Nanobody variants against a bacterial GIY-YIG nuclease family protein

The nanobody covered a surface of its target, a bacterial GIY-YIG nuclease family protein, made up of several strands, the N-terminal segment, the end of a helix and nearby loops. Exposed hydrophobic side chains lay there among charged ones and accessible backbone groups. All structures and binding outcomes here were predicted by computer, not measured.

Target sequence: MTETRLEGPFRLTVDEIDSAIGAKTAGTFAIGHVDHLGRFVVQHVGRSDSDLRAQLRNKIGAEPYFKHLCFGTPKEAFEKECELFHAFQPPGNFLHPERPPGTDWKCPCCLVMSFRR

Starting nanobody sequence: ELQLVESGGGLVQAGGSLTVSCAASGFTGSIWDMGWSRQAPGKERELVAMISYGGRTIYADTVEGRFTISRDNAKNTLYLQMNSLKPEDTAMYYCVARYNAIDDNDLIVSEYWGQGTQVTVSG

Structure prediction before any mutation:
């Protein structure tokens, strides 16, 4: 991954969440802060399989800003979450993203990271 | 270049307390998240605690309630207060600084490690 394609940053508030995300949708997000160089510092990544707005509302207060990308399917959101998790290894993410029960989804990045010396 | 130097390790009895410190120099301060990782012989490294630039803290389940991370920005120093120590806490403790950012959609990822300080808990 050379570019994130995430929209934002937006302030992590109800009004900005609802303005940025117009409908119930699957999507992937990052939350964090903006530093003195104007860069978005990634603290935690996540996804919603069905309602990205609701997931982001649950994060209000954790960080001042968010970035996001909406998807037509939850599988796409899961794969994007995996990409962000592997790229950033954010301090707020101890565990690898989990696929929903009953799916055969695979992280697109774990095969690359299974390298042995 | 960012440099991290740990100190304060040593031998302590089970149930005891110890504080380890990390002095940071170079590109120190407001843009780095900092934390502690540990590695026991024959085991994988594990994250112990992190403190973000804004002061938010995160702890591994194995140490939550016993360990407290803090930073003193005036001294550029990171601390880990370890209480109720167990033999399982025996490890080399590393100071870690991370910067994970997006700049105009580009990824910027940097990570620095100190050389570590040994903590040995006898029981």
């Amino acid at each position: 991954m050379t570019e994130t394609r995430l929209e934002g940053p937006f302030r992590l508030t109800v009004d900005e969440i609802d303005s940025a995300i117009g409908a119930k949708t699957a999507g992937t997000f990052a939350i964090g802060h903006v530093d003195h160089l104007g860069r978005f510092v990634v603290q935690h990544v996540g996804r919603s399989d069905s309602d990205l707005r609701a997931q982001l509302r649950n994060k209000i207060g954790a960080e001042p800003y968010f970035k996001h990308l909406c998807f037509g399917t939850p599988k796409e959101a899961f794969e994007k979450e995996c990409e962000l998790f592997h790229a950033f290894q954010p301090p707020g993410n101890f565990l690898h993203p989990e696929r929903p029960p009953g799916t055969d989804w695979k992280c697109p990045c774990c095969l690359v990271m299974s390298f042995r010396r | 270049e960012l440099q991290l130097v740990e100190s304060g390790g040593g031998l302590v009895q089970a149930g005891g307390s110890l504080t380890v410190s990390c002095a940071a120099s170079g590109f120190t301060g407001s843009i780095w998240d900092m934390g502690w990782s540990r590695q026991a012989p024959g085991k994988e490294r594990e994250l112990v605690a992190m403190i973000s630039y804004g002061g938010r803290t995160i702890y591994a389940d194995t140490v939550e309630g016993r360990f407290t991370i803090s930073r003193d920005n005036a001294k550029n120093t990171l601390y880990l207060q370890m209480n109720s120590l167990k033999p399982e806490d025996t490890a080399m403790y590393y100071c870690v600084a991370r910067y994970n950012a997006i700049d105009d959609n580009d990824l910027i990822v940097s990570e620095y490690w100190g050389q570590g300080t040994q903590v040995t808990v006898s029981g």

Residues are numbered sequentially along each chain, not by an antibody scheme. At the start, the nanobody's CDR3 loop lay against the target's N-terminus, its R39 to V42 strand and its helix residue F88, while CDR2 reached target H33, E63, P91 and F94. Each variant was made from the best design so far, called the reference, and compared with it.

The first mutation, I31L in CDR1, replaced an isoleucine that rested against target D35 and H36. Predicted affinity increased, and the variant became the reference. The leucine made no lasting contact, and binder N105 lost a hydrogen bond to the backbone of target T4, so the contacts did not explain the gain.

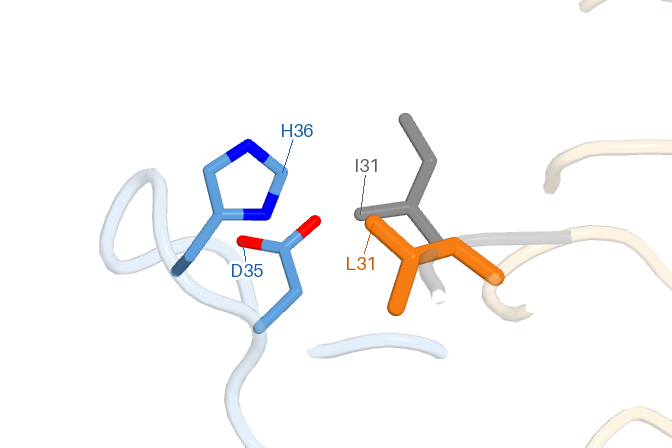
I31L beside target D35 and H36, with the old side chain gray, the new one orange and target residues blue. Throughout, dashed lines are the polar contacts of just the one model drawn; only those that persist from model to model count as bonds in the text.

D103S/D106N removed two negative charges from CDR3. Binder D103 had formed a salt bridge with target R39, whereas binder D106 sat near the similarly charged target E3. Predicted binding was reduced. The serine only grazed target R39, and the asparagine only grazed target T2 and E3. Losing the attraction and packing may have outweighed any relief from repulsion, but neither mutation was tested alone.

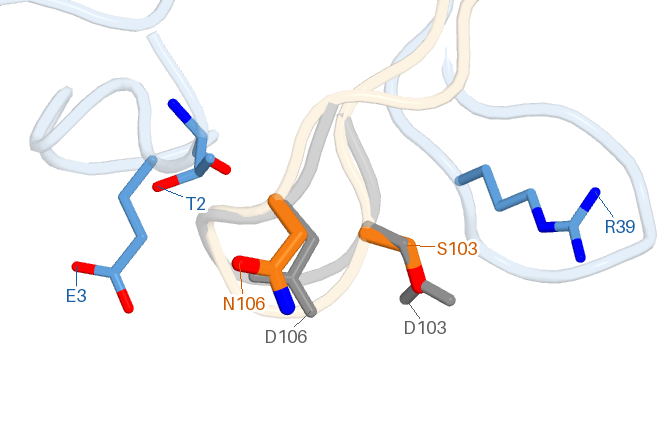
D103S/D106N with target T2, E3 and R39.

R98H changed a CDR3 arginine that, in this reference, only brushed target Q89. The variant was predicted to bind worse. Histidine held no consistent contact, and binder Y99 lost its packing against target R39. The shorter, mostly neutral side chain may have been less able to reach the target or support the neighboring loop.

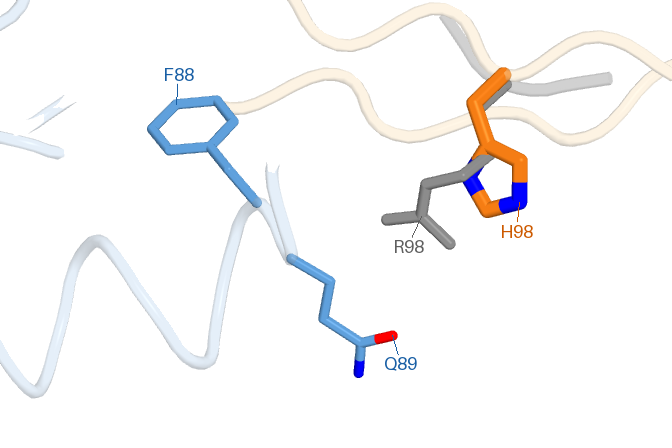
R98H with target F88 and Q89.

I102V shortened a CDR3 side chain nestled among target T4, F40, V42, K67 and F88. The result was a predicted loss. Valine kept the backbone hydrogen bond to target F40 and most of the packing, but no longer reached target V42. Removing one carbon probably left this largely hydrophobic pocket underfilled.

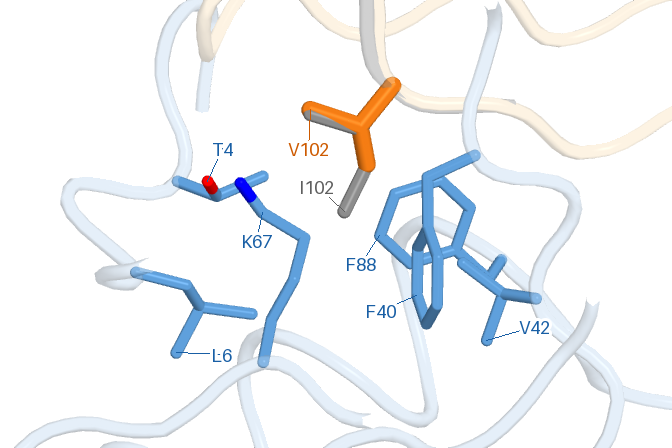
I102V among target T4, L6, F40, V42, K67 and F88.

Y53R/L107G altered a CDR2 tyrosine that lay against target H33 and a CDR3 leucine that touched target M1 through T4 and F88. Predicted affinity decreased. The arginine still packed against target H33 and also hydrogen-bonded to it, while the glycine traded side-chain packing for a backbone hydrogen bond with target T2. This variant alone could not show which mutation was responsible.

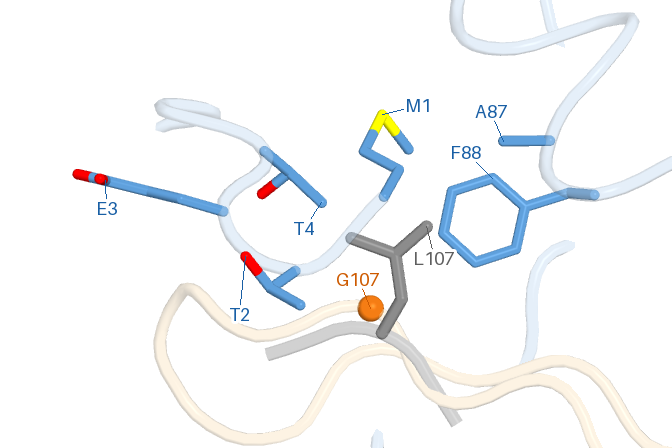
L107G with target M1, T2, E3, T4, A87 and F88.

Y99E/N105S changed two CDR3 residues. The tyrosine had hydrogen-bonded to target D35 and leaned on target R39 and V41, and the asparagine had hydrogen-bonded to target T4 and the R5 backbone. Predicted binding was greatly reduced. The nanobody could not be placed reliably, so no new contacts could be read. A negative charge near target D35 was one plausible cause.

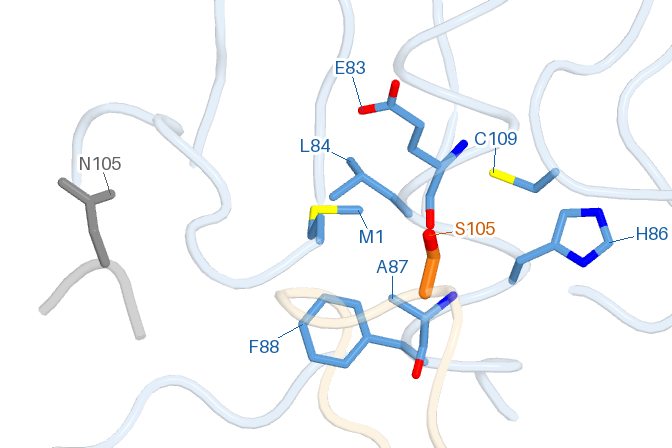
N105S, overlaid on the reference pose, with target M1, E83, L84, H86, A87, F88 and C109.

T28Q lengthened a CDR1 residue that made only glancing contact with target H36. Predicted binding was essentially unchanged, and the mutation was not kept. The glutamine found no stable partner, and although a few contacts shifted elsewhere, this peripheral position seemed to contribute little with either side chain.

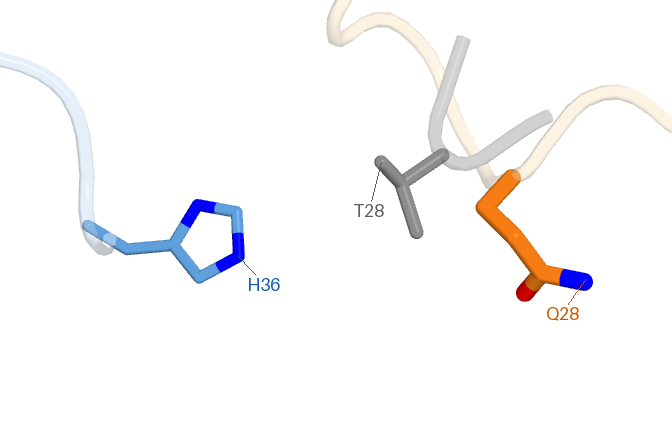
T28Q near target H36.

Y99E alone replaced the tyrosine that touched target D35, R39 and V41, leaving binder N105 intact. A large predicted loss followed, again without a dependable binding pose. This mutation was therefore enough to produce the kind of drop seen with Y99E/N105S. Glutamate lacks the aromatic ring and the hydroxyl donor, and it probably also repelled target D35.

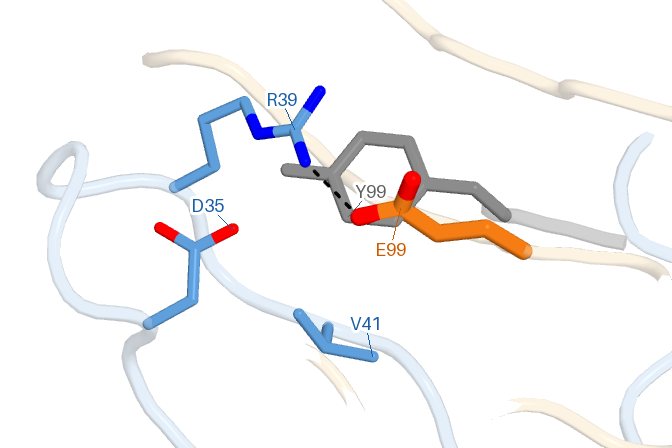
Y99E with target D35, R39 and V41.

N100A trimmed a CDR3 asparagine that packed against target F88, hydrogen-bonded to that residue's backbone, and paired its own backbone with target V42. Predicted binding improved, and N100A was carried forward. Alanine preserved the packing and the backbone pairing, while binder M50 gained contact with target P91. The lost side-chain hydrogen bond may not have repaid the cost of stripping water from an amide.

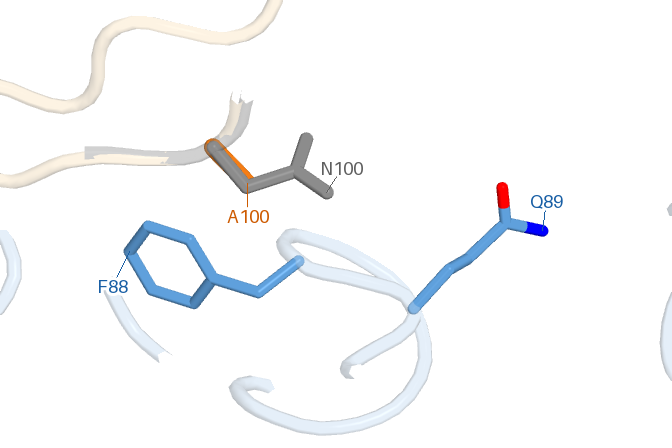
N100A with target F88 and Q89.

G29F/I58L combined a mutation at a CDR1 glycine, which had no regular target contact, with one at a CDR2 isoleucine that touched target F94. The pair was predicted to bind better, and both joined the reference. The leucine reached target G92 as well as F94, and binder M50 also met target F94, while the new phenylalanine found no steady partner. Better packing on this target loop was a reasonable explanation, although neither mutation was isolated.

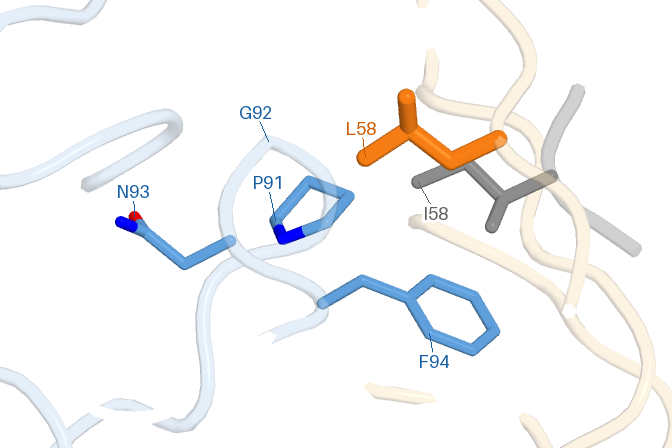
I58L with target P91, G92, N93 and F94.

Y99W put a larger aromatic ring in place of the tyrosine that engaged target D35, R39 and V41. Predicted affinity decreased sharply, and no trustworthy pose emerged. Aromatic character alone appeared insufficient: tryptophan has a different shape and probably could not reproduce the hydroxyl's bond to target D35.

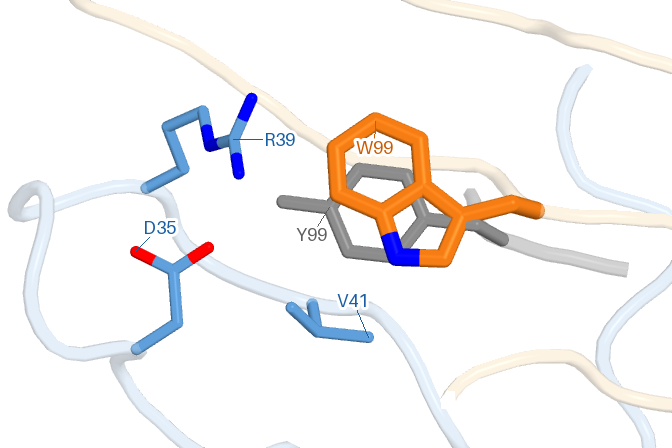
Y99W with target D35, R39 and V41.

A101L enlarged a CDR3 alanine that sat against target V41. The variant was predicted to bind far worse. Leucine lay against target R39 instead, binder D33 lost its hydrogen bond to target Q43, and binder M50 and S52 lost contact with target F94 and P91, respectively. These scattered losses suggested that the side chain was too large for the site and shifted the nanobody.

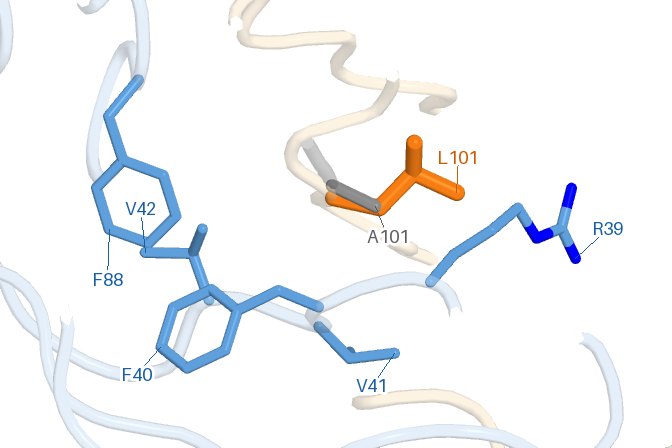
A101L with target R39, F40, V41, V42 and F88.

Y99R placed a positive charge where the tyrosine had bonded to target D35 and packed against target R39 and V41. Predicted binding was again greatly reduced, with the nanobody's position left uncertain. A charge complementary to target D35 was not enough. Together, the substitutions here suggested a need for tyrosine's particular combination of ring and hydroxyl.

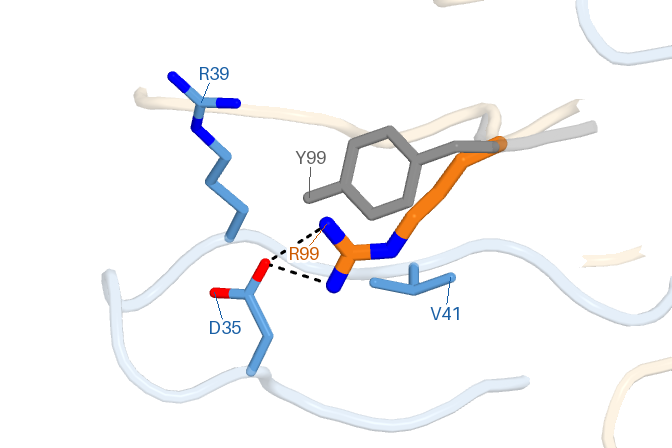
Y99R with target D35, R39 and V41.

L107G, now on its own, removed a side chain that touched target E3, T4 and F88. It gave a predicted gain and entered the reference. Glycine formed a backbone hydrogen bond with target T2, and the backbone of binder N105 gained one to target T4, although target R39 lost its salt bridge with binder D103 and its packing with binder Y99 and I108. Glycine's flexibility probably let CDR3 align with the target's N-terminus. This cast suspicion on Y53R in the earlier pair, though the reference had changed in between.

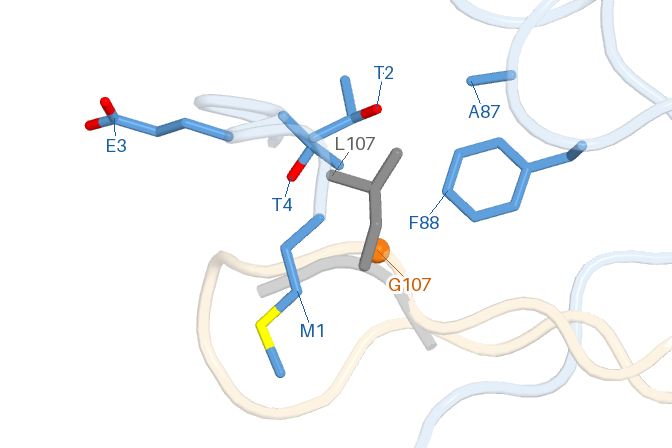
L107G with target M1, T2, E3, T4, A87 and F88.

N105T replaced the CDR3 asparagine that hydrogen-bonded to target E3, T4 and the R5 backbone. Predicted affinity decreased. Threonine retained the main-chain bonds with target T4 but none made by the side chain. Although polar, it was probably too short to stand in for the amide, which can both donate and accept hydrogen bonds at a greater reach.

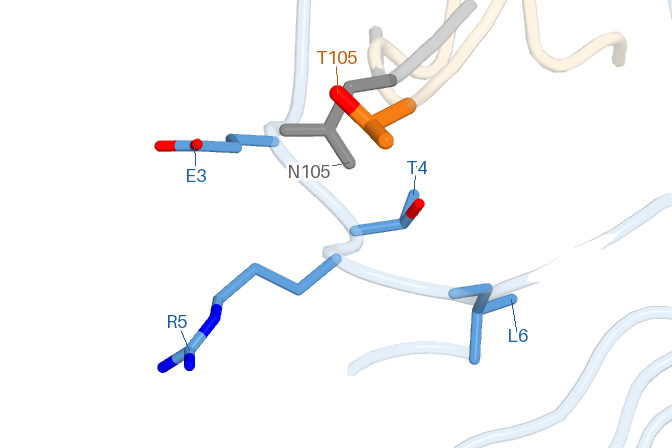
N105T with target E3, T4, R5 and L6.

R98A cut back the CDR3 arginine, which by now hydrogen-bonded to the backbone of target F88 and rested on target Q89. The predicted loss was large. Alanine made no persistent contact, and binder M50 and L58 came away from target F94 and N93, respectively. As with histidine, the likely problem was losing a long side chain able to reach the end of the target helix.

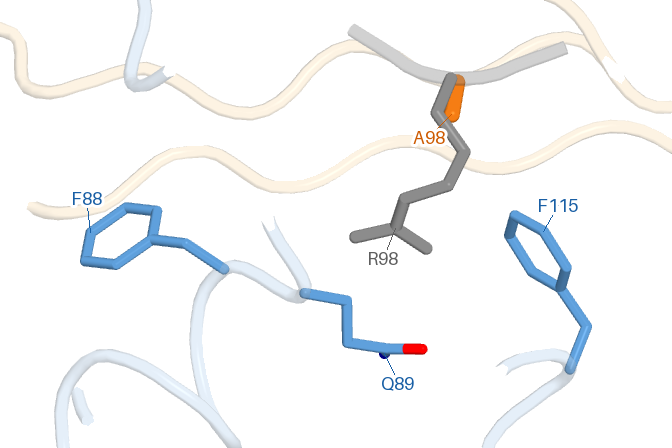
R98A with target F88, Q89 and F115.

A101V added a branched side chain at the alanine facing target V41. Predicted binding stayed about the same, so the reference kept alanine. Valine maintained that contact and also touched target R39, with no changes elsewhere. The site apparently had room for valine, unlike leucine, but did not reward the extra bulk.

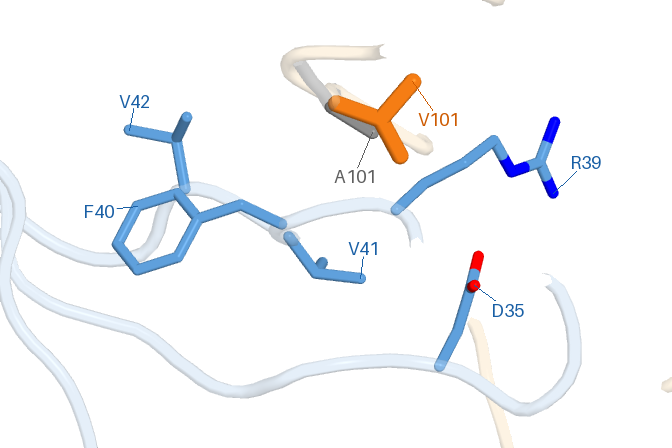
A101V with target D35, R39, F40, V41 and V42.

G54S added a small polar side chain at a CDR2 glycine that had no sustained contact with the target. Predicted affinity increased, and the variant became the reference. Serine did not engage the target either, so the contacts offered no explanation. An effect on the loop's shape or flexibility was possible.

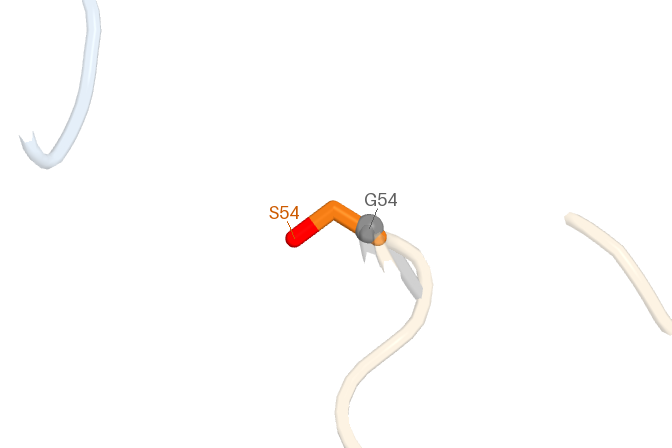
G54S, with no target residue near enough to be drawn.

I102D introduced a charge where isoleucine had filled the pocket of target T4, F40, V42, K67 and F88. Predicted binding was reduced. Aspartate formed a salt bridge with target K67 and a hydrogen bond to target T4 but, like valine, lost contact with target V42. The polar bonds probably did not compensate for poorer filling and a partly buried charge.

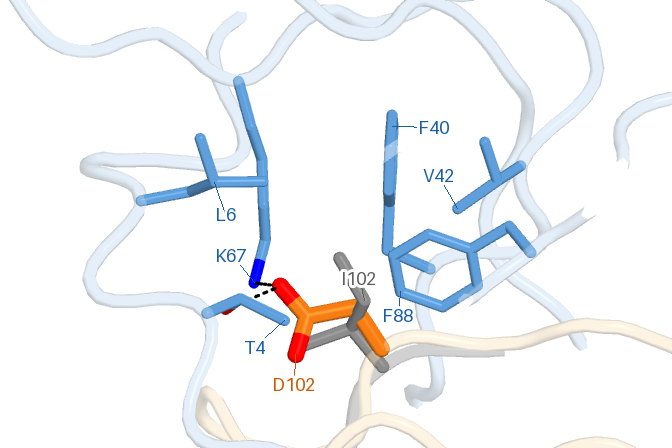
I102D among target T4, L6, F40, V42, K67 and F88.

The best design overall carried G29F/I31L/G54S/I58L/N100A/L107G. It was predicted to bind far better than the start, and its interface was modelled with confidence.

Final nanobody sequence: ELQLVESGGGLVQAGGSLTVSCAASGFTFSLWDMGWSRQAPGKERELVAMISYSGRTLYADTVEGRFTISRDNAKNTLYLQMNSLKPEDTAMYYCVARYAAIDDNDGIVSEYWGQGTQVTVSG

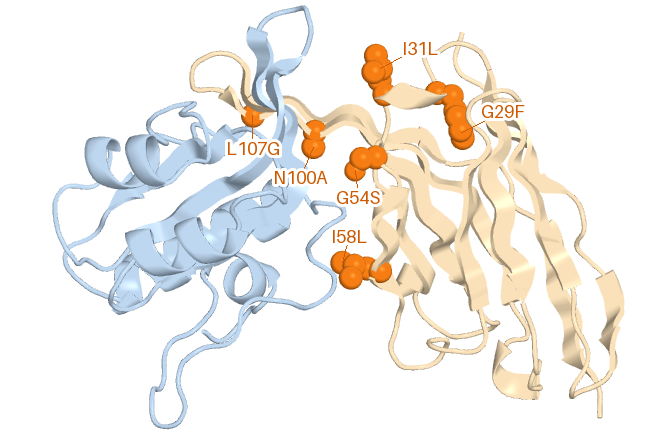
The whole final complex, with the target pale blue, the nanobody pale orange and side chains that differ from the start as orange spheres.

Against this target, the predictions favored an interface carried mainly by CDR3. They called for arginine at binder position 98 to reach target F88 and Q89, tyrosine at 99 to meet target D35 and V41, isoleucine at 102 to fill the pocket as far as target V42, and asparagine at 105 to bond with target T4 and R5. Small residues suited the positions around these anchors: alanine at binder position 100, alanine or valine at 101, and glycine at 107. In that arrangement, the CDR3 backbone paired with target T2, T4, F40 and V42.

Beyond CDR3, the favored design covered the target's P91 to F94 loop with the hydrophobic binder residues M50 and L58, and kept binder Y53 against target H33. It also held binder L31 and S54, whose predicted benefits the contacts did not explain, and binder F29, which was tested only alongside L58. The predictions weighed most heavily against replacing binder Y99, cutting binder R98 to alanine or crowding position 101 with leucine. They also disfavored histidine at binder position 98, a smaller or acidic residue at 102, threonine at 105, and removing the charges at 103 and 106 together.